Mutating a nanobody against Trypanosoma actin-related protein 2/3 complex subunit 5

Target sequence: MSRMAPLLDKVENIPFPNLTFPHIRNIASELVTMGASDADIERELTSLTSQQQDTLMKVLYCCLEHDSKSSSTYFRWHAKLYALVGPGSITRVLTEKKV

Starting nanobody binder, numbered sequentially: EVQLVESGGGLVQAGGSLRLSCAASGFTISSYYATWYRQAPGKEREWVAAISPDGYTLYADSVKGRFTISRDNSKNTVYLQMNSLKPEDTAVYYCNVDSDYDDYDYQDYWGQGTQVTVSS

Co-folded model of the target and the binder:
């Protein structure tokens, strides 16, 4: 069962410029406490829809900006997500942030 | 014993460059995620740059375009090349590496830090 999908669904409609750490604190907590191996991360990411993957990309940028203490966890997830979805997801997400 | 040692810090004028090194002993750094952090007096430690085992890199907005993280597996070392240094880059810089959470072998290592001082 994907632990991330329902959490991502709750925030998917918040435009990236308006997304703040309080909105995603539960997701950040899950990422930090899950203790996921690289294989676990890959399995979780492939279970997500393209929309959920883009939402997670936004969430991870927010986490990196606001919670440096756990940045190694967030970077690990970000690197695996990038490997799966490619640079197009980053372009879409960053274009949204400018709006 | 396992050890990370940072070096390459020092005093430099604004606009100058420094290259920090993070040398690992007692383990092979090639399979690790590596992150540089910095902490200025009176501020919280912040991440600066990160590199994955596959070579993917990411930078904090404050250093993007000026700093480059790299890894040389033959020397078991991670580097941070810092160009166009500004006084606000003054901090103690720390190297952190961590391994995969597979089973119970997670390892999380930190260096002692190296001081970077950028004068105006």
């Amino acid at each position: 069962m994907s632990r991330m999908a329902p959490l991502l669904d709750k925030v998917e409609n918040i435009p990236f410029p308006n997304l703040t750490f309080p909105h995603i604190r539960n997701i950040a907590s899950e990422l930090v406490t899950m203790g996921a191996s690289d294989a676990d991360i890959e399995r979780e990411l492939t279970s997500l829809t393209s929309q959920q993957q883009d939402t997670l990309m936004k969430v991870l940028y927010c986490c990196l900006e606001h919670d440096s203490k756990s940045s190694s966890t967030y970077f690990r997830w970000h690197a695996k997500l990038y490997a799966l979805v490619g640079p197009g997801s980053i372009t879409r997400v960053l274009t949204e942030k400018k709006v | 014993e396992v050890q990370l040692v940072e070096s390459g810090g020092g005093l430099v004028q604004a606009g100058g460059s420094l290259r920090l090194s993070c040398a690992a002993s007692g383990f092979t750094i090639s399979s690790y995620y590596a992150t540089w952090y910095r902490q200025a007096p009176g501020k919280e430690r912040e991440w600066v740059a990160a590199i994955s085992p596959d070579g993917y890199t990411l930078y904090a907005d404050s250093v993007k375009g000026r700093f480059t993280i790299s890894r040389d597996n033959s020397k078991n070392t991670v580097y941070l090349q810092m160009n166009s240094l500004k006084p606000e880059d003054t901090a103690v810089y720390y190297c952190n590496v961590d391994s995969d959470y597979d089973d119970y072998d997670y390892q999380d290592y930190w260096g002692q830090g190296t001081q970077v001082t950028v004068s105006s």

All structures and binding outcomes here are computed predictions, not experimental measurements.

1. How is predicted binding affected by mutating binder leucine 58 to arginine and aspartate 100 to serine? Result: Very negatively, so the starting design remains the incumbent. Leu58 packs against target Phe75 and His78, while Asp100 forms a salt bridge with target Arg76. The candidate has no reliable pose; burying a charge or losing that bridge could be responsible.

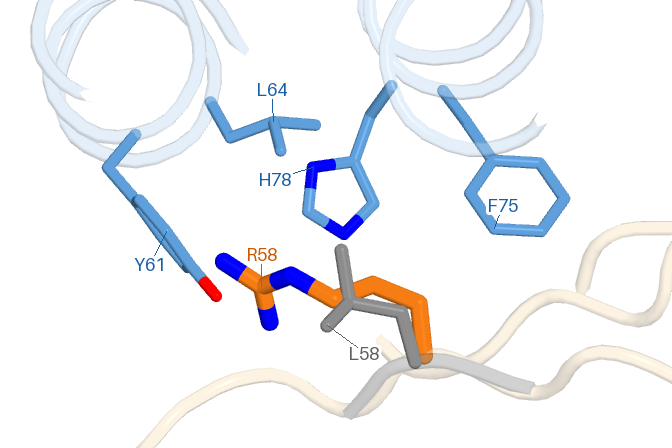
Leucine 58 to arginine, overlaid on the earlier pose, with the old side chain gray, the new orange, and target residues including Phe75 and His78 blue. Dashes in these pictures mark polar contacts in a single prediction; only those that persist from model to model count as bonds in the text.

2. How does mutating binder serine 52 to proline and tyrosine 101 to phenylalanine compare with keeping the incumbent? Result: Predicted affinity falls far short. Ser52 rests against target Phe75, and Tyr101 against the target's Gly35–Ser37 loop. Proline may distort the binder's backbone, but the new contacts are uncertain.

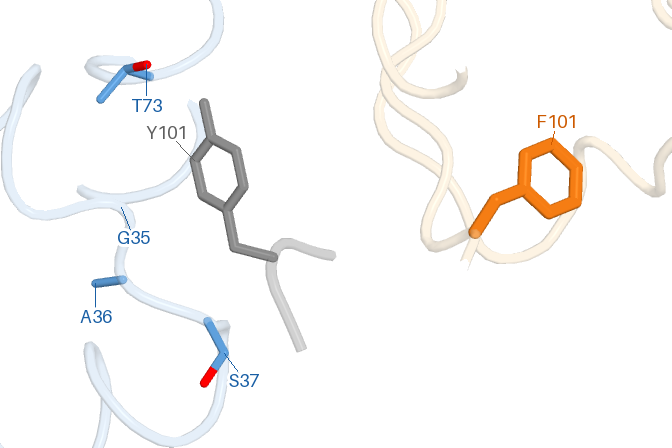
Tyrosine 101 to phenylalanine, overlaid near target Gly35, Ala36 and Ser37.

3. Could serine 31 to threonine and aspartate 98 to glutamate give the binder a tighter hold? Result: Yes, a far tighter predicted hold, making this the incumbent. Position 31 has no lasting contact either way. Glu98 keeps the hydrogen bond to target Ser72, though this model lacks Asp98's salt bridge to target Arg76. Glutamate's longer reach may help, but the contacts do not explain the gain.

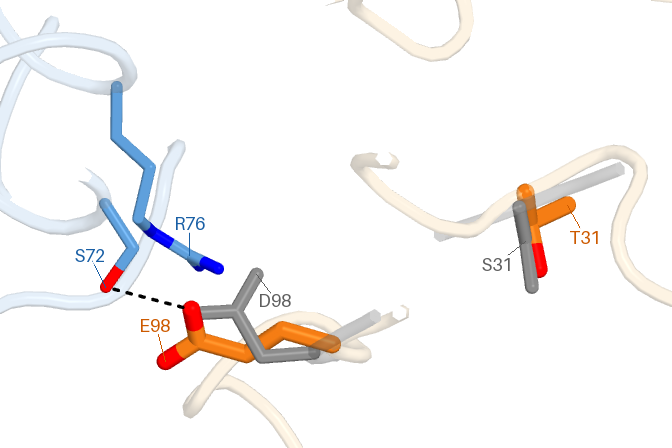
Aspartate 98 to glutamate and serine 31 to threonine, with target Ser72 and Arg76.

4. Does the binder lose affinity with tyrosine 56 to leucine and leucine 58 to isoleucine? Result: Yes, a large loss is predicted. Tyr56 lies against target Phe75, His78, Ala79 and Tyr82 and hydrogen-bonds to His78. The candidate cannot be placed confidently, perhaps because leucine lacks the ring and hydroxyl, or because isoleucine branches differently.

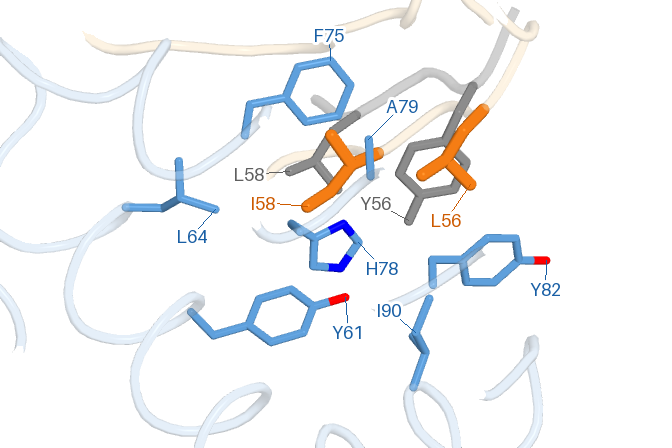
Tyrosine 56 to leucine and leucine 58 to isoleucine, with target Phe75, His78 and Tyr82.

5. Would binder tyrosine 56 to lysine and tyrosine 101 to phenylalanine be a gain or a loss? Result: A large predicted loss. No dependable pose emerges. Flexible, charged lysine probably replaces Tyr56 poorly against target Phe75 and Tyr82, though the mutation at 101 may contribute.

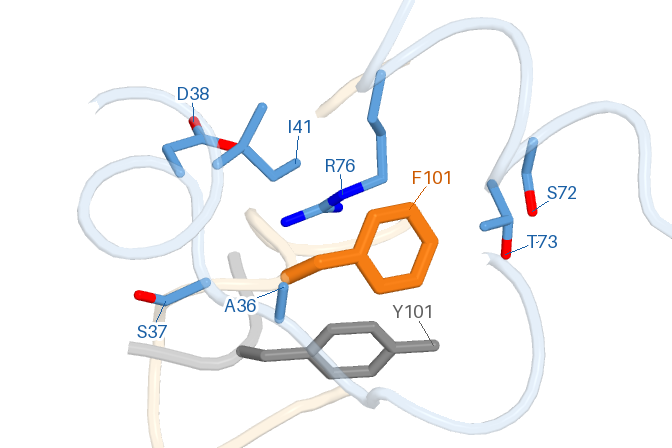
Tyrosine 101 to phenylalanine, overlaid near target Ala36, Ser37 and Arg76.

6. How is binding affected by binder alanine 50 to glycine and serine 99 to tyrosine? Result: Very negatively, by prediction. Without its methyl group, position 50 only grazes target Phe75, and position 99 loses its backbone hydrogen bond to target Arg76. Binder Trp47 also loses its hydrogen bonds to target Leu64 and Ser68; a new backbone bond from binder Arg45 to Ser68 apparently cannot compensate.

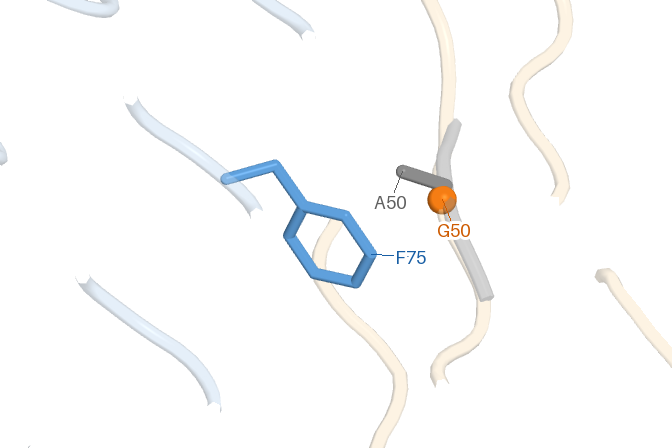
Alanine 50 to glycine, with target Phe75.

7. How does a binder with tyrosine 56 to valine and leucine 58 to tyrosine compare with the incumbent? Result: Its computed affinity is far lower. The original residues both cover target Phe75 and His78, whereas the candidate's placement is unresolved. Valine may be too short, or tyrosine too bulky, to preserve that fit.

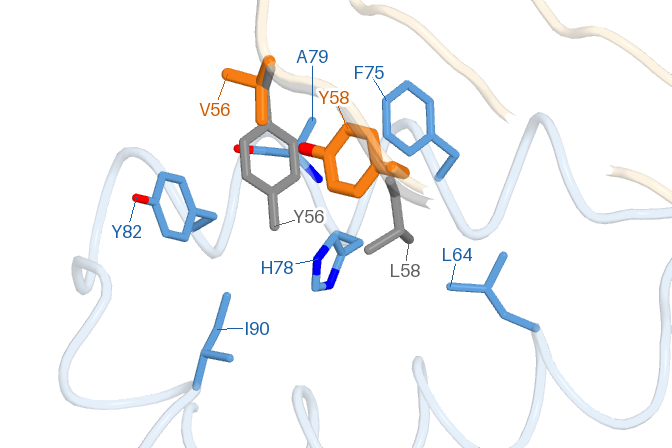
Tyrosine 56 to valine and leucine 58 to tyrosine, overlaid near target Phe75 and His78.

8. Could serine 52 to glycine and tyrosine 101 to glutamine tighten the binder's hold? Result: No, the modelled hold is much looser. Packing against target Phe75 fades at position 52, and Gln101 only brushes the target loop that tyrosine covers. Either loss of close contact could matter.

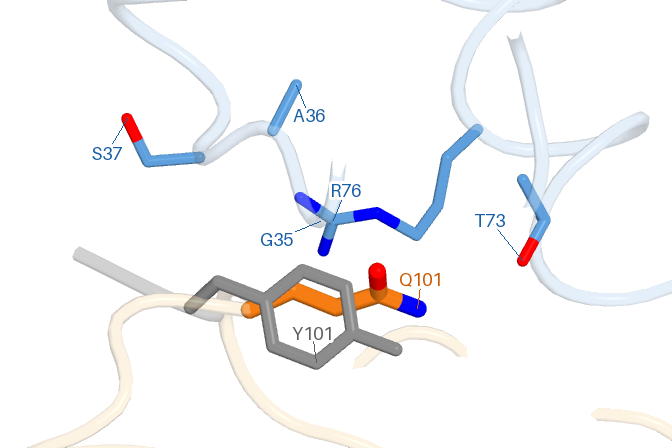
Tyrosine 101 to glutamine, with target Gly35, Ala36, Ser37 and Arg76.

9. Does the binder lose affinity with isoleucine 51 to valine and leucine 58 to phenylalanine? Result: Yes, predicted affinity drops sharply. Ile51 scarcely reaches target Phe75, while Leu58 sits against it. A rigid ring at 58 may crowd this patch, although there is no trustworthy pose to inspect.

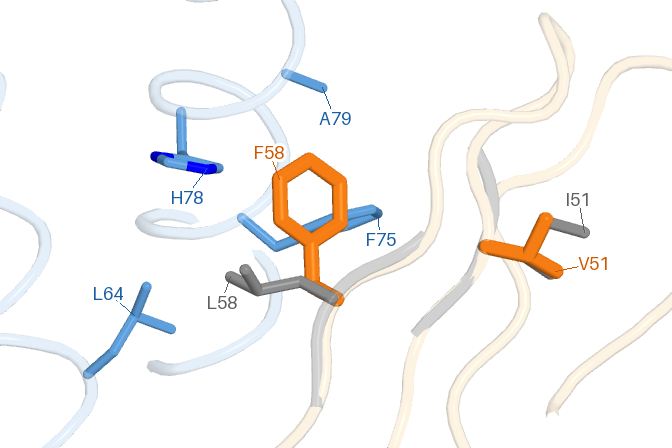
Isoleucine 51 to valine and leucine 58 to phenylalanine, overlaid near target Phe75 and His78.

10. Would binder leucine 58 to glutamine and aspartate 102 to methionine help or hurt? Result: They hurt predicted binding greatly. In the incumbent, Leu58 meets target Phe75 and His78, and Asp102 meets target Ser37. The new arrangement is uncertain, but a polar amide may suit the aromatic patch less well than leucine.

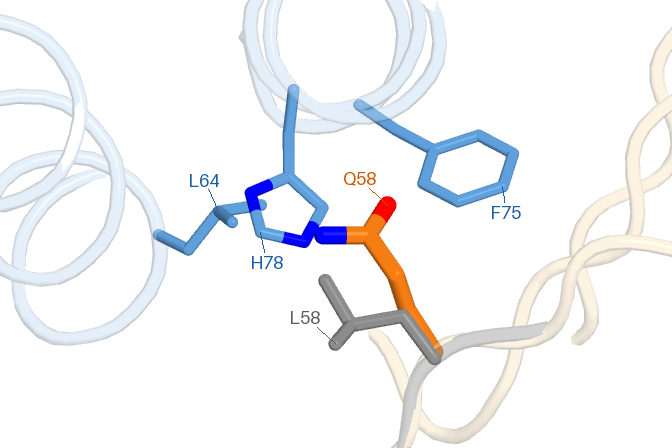
Leucine 58 to glutamine, overlaid near target Leu64, Phe75 and His78.

11. How does binding respond to binder alanine 50 to tyrosine and aspartate 54 to glutamine? Result: It is predicted to weaken greatly. The binder adopts a different pose. Position 50 leaves target Phe75 for Phe21, Arg25 and Asn26, while position 54 moves from the edge of target Lys80 to Ser29 and Thr33. Tyrosine may not fit alanine's original space.

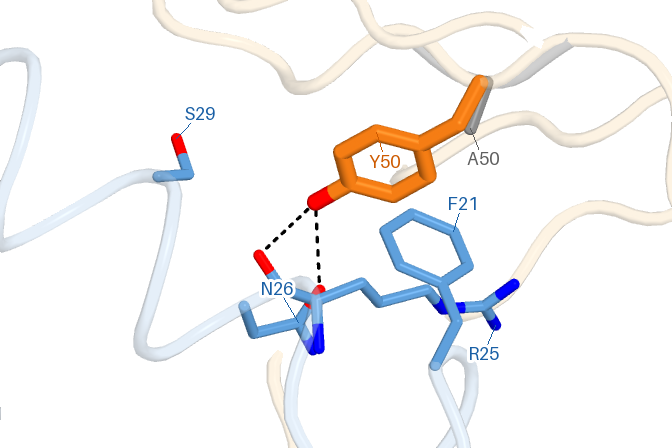
Alanine 50 to tyrosine near target Phe21, Arg25 and Asn26, with the old binder overlaid on the new pose.

12. How does a binder with tyrosine 33 to phenylalanine and aspartate 100 to glutamate measure up? Result: It falls far below the incumbent in predicted affinity. Tyr33 hydrogen-bonds to target Asp38, and Asp100 to that residue's backbone. Removing the hydroxyl or lengthening the acid could disrupt these bonds, though the candidate's pose is unsettled.

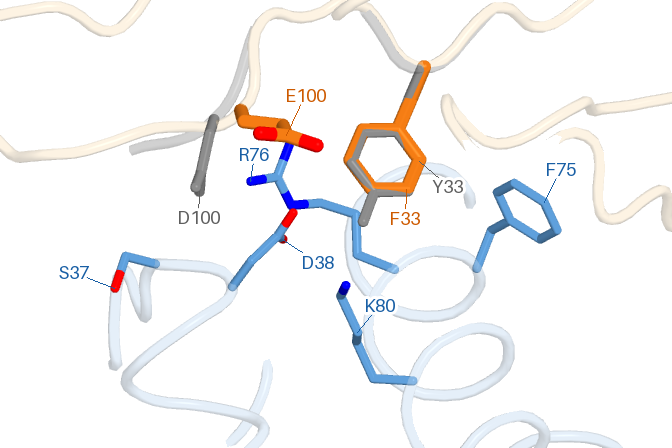
Tyrosine 33 to phenylalanine and aspartate 100 to glutamate, overlaid near target Asp38 and Arg76.

13. Could tyrosine 33 to arginine and alanine 50 to proline strengthen the binder's grip? Result: No, a much weaker grip is expected. Both original residues touch target Phe75, and the candidate finds no convincing pose. Arginine could attract target Asp38, but it sacrifices tyrosine's ring, while proline may strain the backbone.

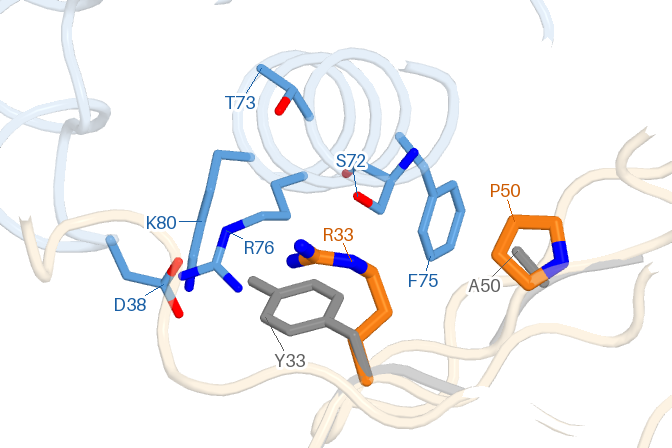
Tyrosine 33 to arginine and alanine 50 to proline, overlaid near target Asp38 and Phe75.

14. Does the binder lose affinity with tyrosine 101 to leucine and aspartate 102 to threonine? Result: Yes, the computed loss is large. Both original residues lean on target Ser37. Their replacements may fit that loop poorly, but the model is too uncertain to show how.

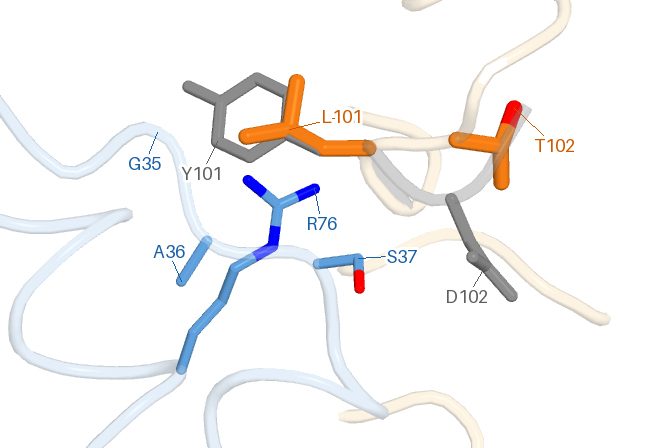
Tyrosine 101 to leucine and aspartate 102 to threonine, with target Gly35, Ala36 and Ser37.

15. Would binder isoleucine 51 to tryptophan and glutamate 98 to aspartate be a gain or a loss? Result: A heavy predicted loss. Trp51 still hardly meets target Pha75. Asp98 forms a salt bridge with target Arg76 but loses the hydrogen bond to target Ser72, while binder Asp54 gains a bridge to target Lys80. The lost bond or tryptophan's bulk may outweigh these charge pairs.

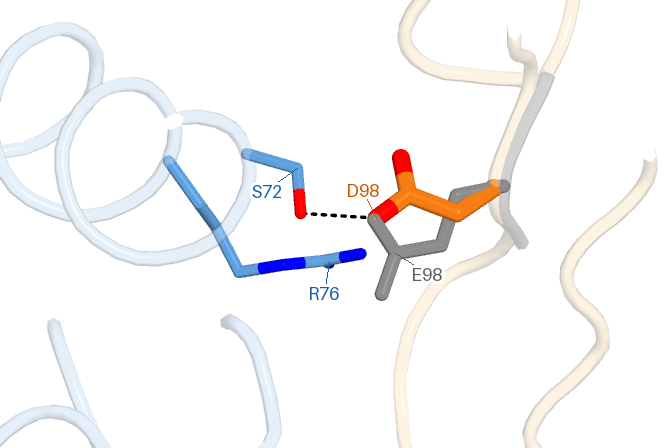
Glutamate 98 to aspartate, with target Ser72 and Arg76.

16. How is binding affected by binder tyrosine 101 to arginine and aspartate 108 to asparagine? Result: Positively, by prediction, and this becomes the incumbent. Position 101 leaves the target's Gly35–Ser37 loop to lie against target Arg76, which binder Glu98 now packs against too. Arginines can stack despite their like charges, and the nearby glutamate may ease the repulsion. Position 108 makes no persistent contact but could contribute indirectly.

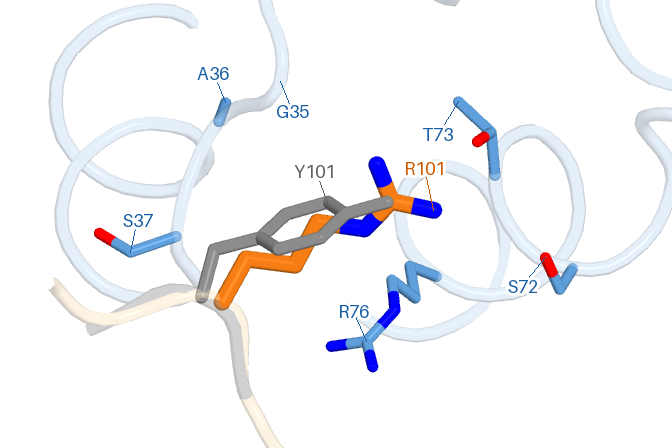
Tyrosine 101 to arginine, with target Ser37, Ser72, Thr73 and Arg76.

17. How does a binder with tyrosine 33 to lysine and glutamate 98 to aspartate compare with the incumbent? Result: Its expected affinity is much weaker. Tyr33 packs against target Asp38, Phe75 and Arg76, while Glu98 bonds to target Ser72 and now forms a salt bridge with Arg76. The new contacts cannot be trusted, but losing the ring or shortening the acid could undo this network.

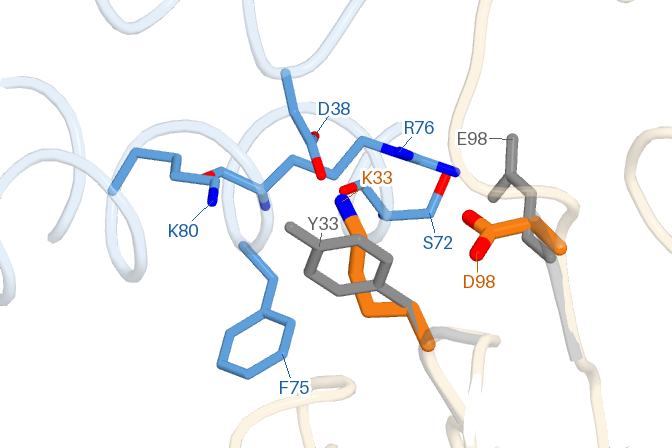
Tyrosine 33 to lysine and glutamate 98 to aspartate, overlaid near target Asp38, Ser72 and Arg76.

18. Could alanine 34 to glycine and aspartate 103 to arginine give the binder a tighter hold? Result: Yes, a tighter hold is predicted, and both mutations are kept. Neither position steadily touches the target before or after, so direct contacts do not explain the gain. Altered loop flexibility or overall charge might.

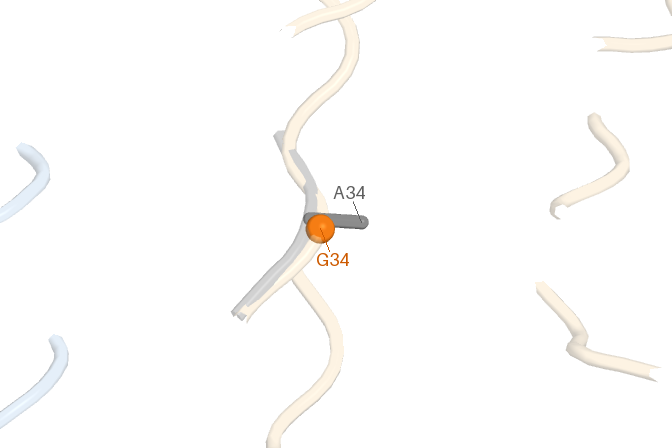
Alanine 34 to glycine, with no target residue close enough to draw.

The best design is candidate 18, which also carries the mutations of candidates 3 and 16 and is predicted to bind far better than the start, with a confidently modelled interface.

Final sequence: EVQLVESGGGLVQAGGSLRLSCAASGFTISTYYGTWYRQAPGKEREWVAAISPDGYTLYADSVKGRFTISRDNSKNTVYLQMNSLKPEDTAVYYCNVESDRDRYDYQNYWGQGTQVTVSS

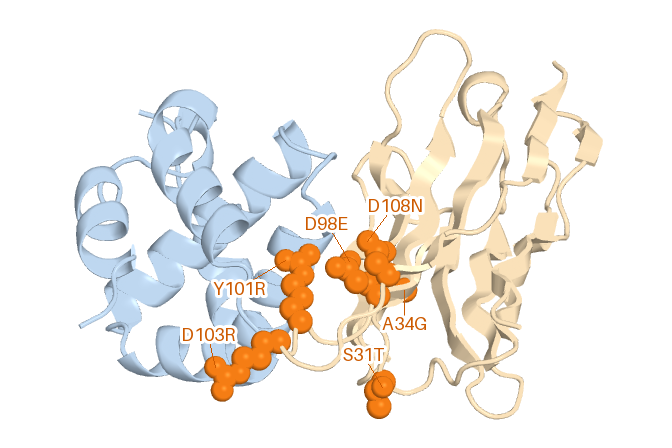
The final complex, with the target pale blue, the binder pale orange and side chains that differ from the start as orange spheres.

What does this target want from a binder? The predictions favor a close fit around target Phe75 and His78, supplied by tyrosines at binder positions 33 and 56, leucine at 58, and small Ala50 and Ser52. Binder Tyr33 and Asp100 hydrogen-bond to target Asp38, while the framework's Tyr37 and Trp47 engage the target patch of Leu64, Ser68 and Ser71.

Near target Ser72 and Arg76, the predictions favor long, charged side chains: glutamate at binder position 98 and arginine at 101. In the final model, Arg101 packs against target Arg76 and hydrogen-bonds to target Ser72 and Thr73.

They disfavor candidates that replace binder Tyr33, Tyr56 or Leu58, put glycine or proline at 50 or 52, add bulk at 50, or shorten Glu98. Because every candidate changes two residues together, these preferences are inferences, and no mutation earns the credit or blame alone.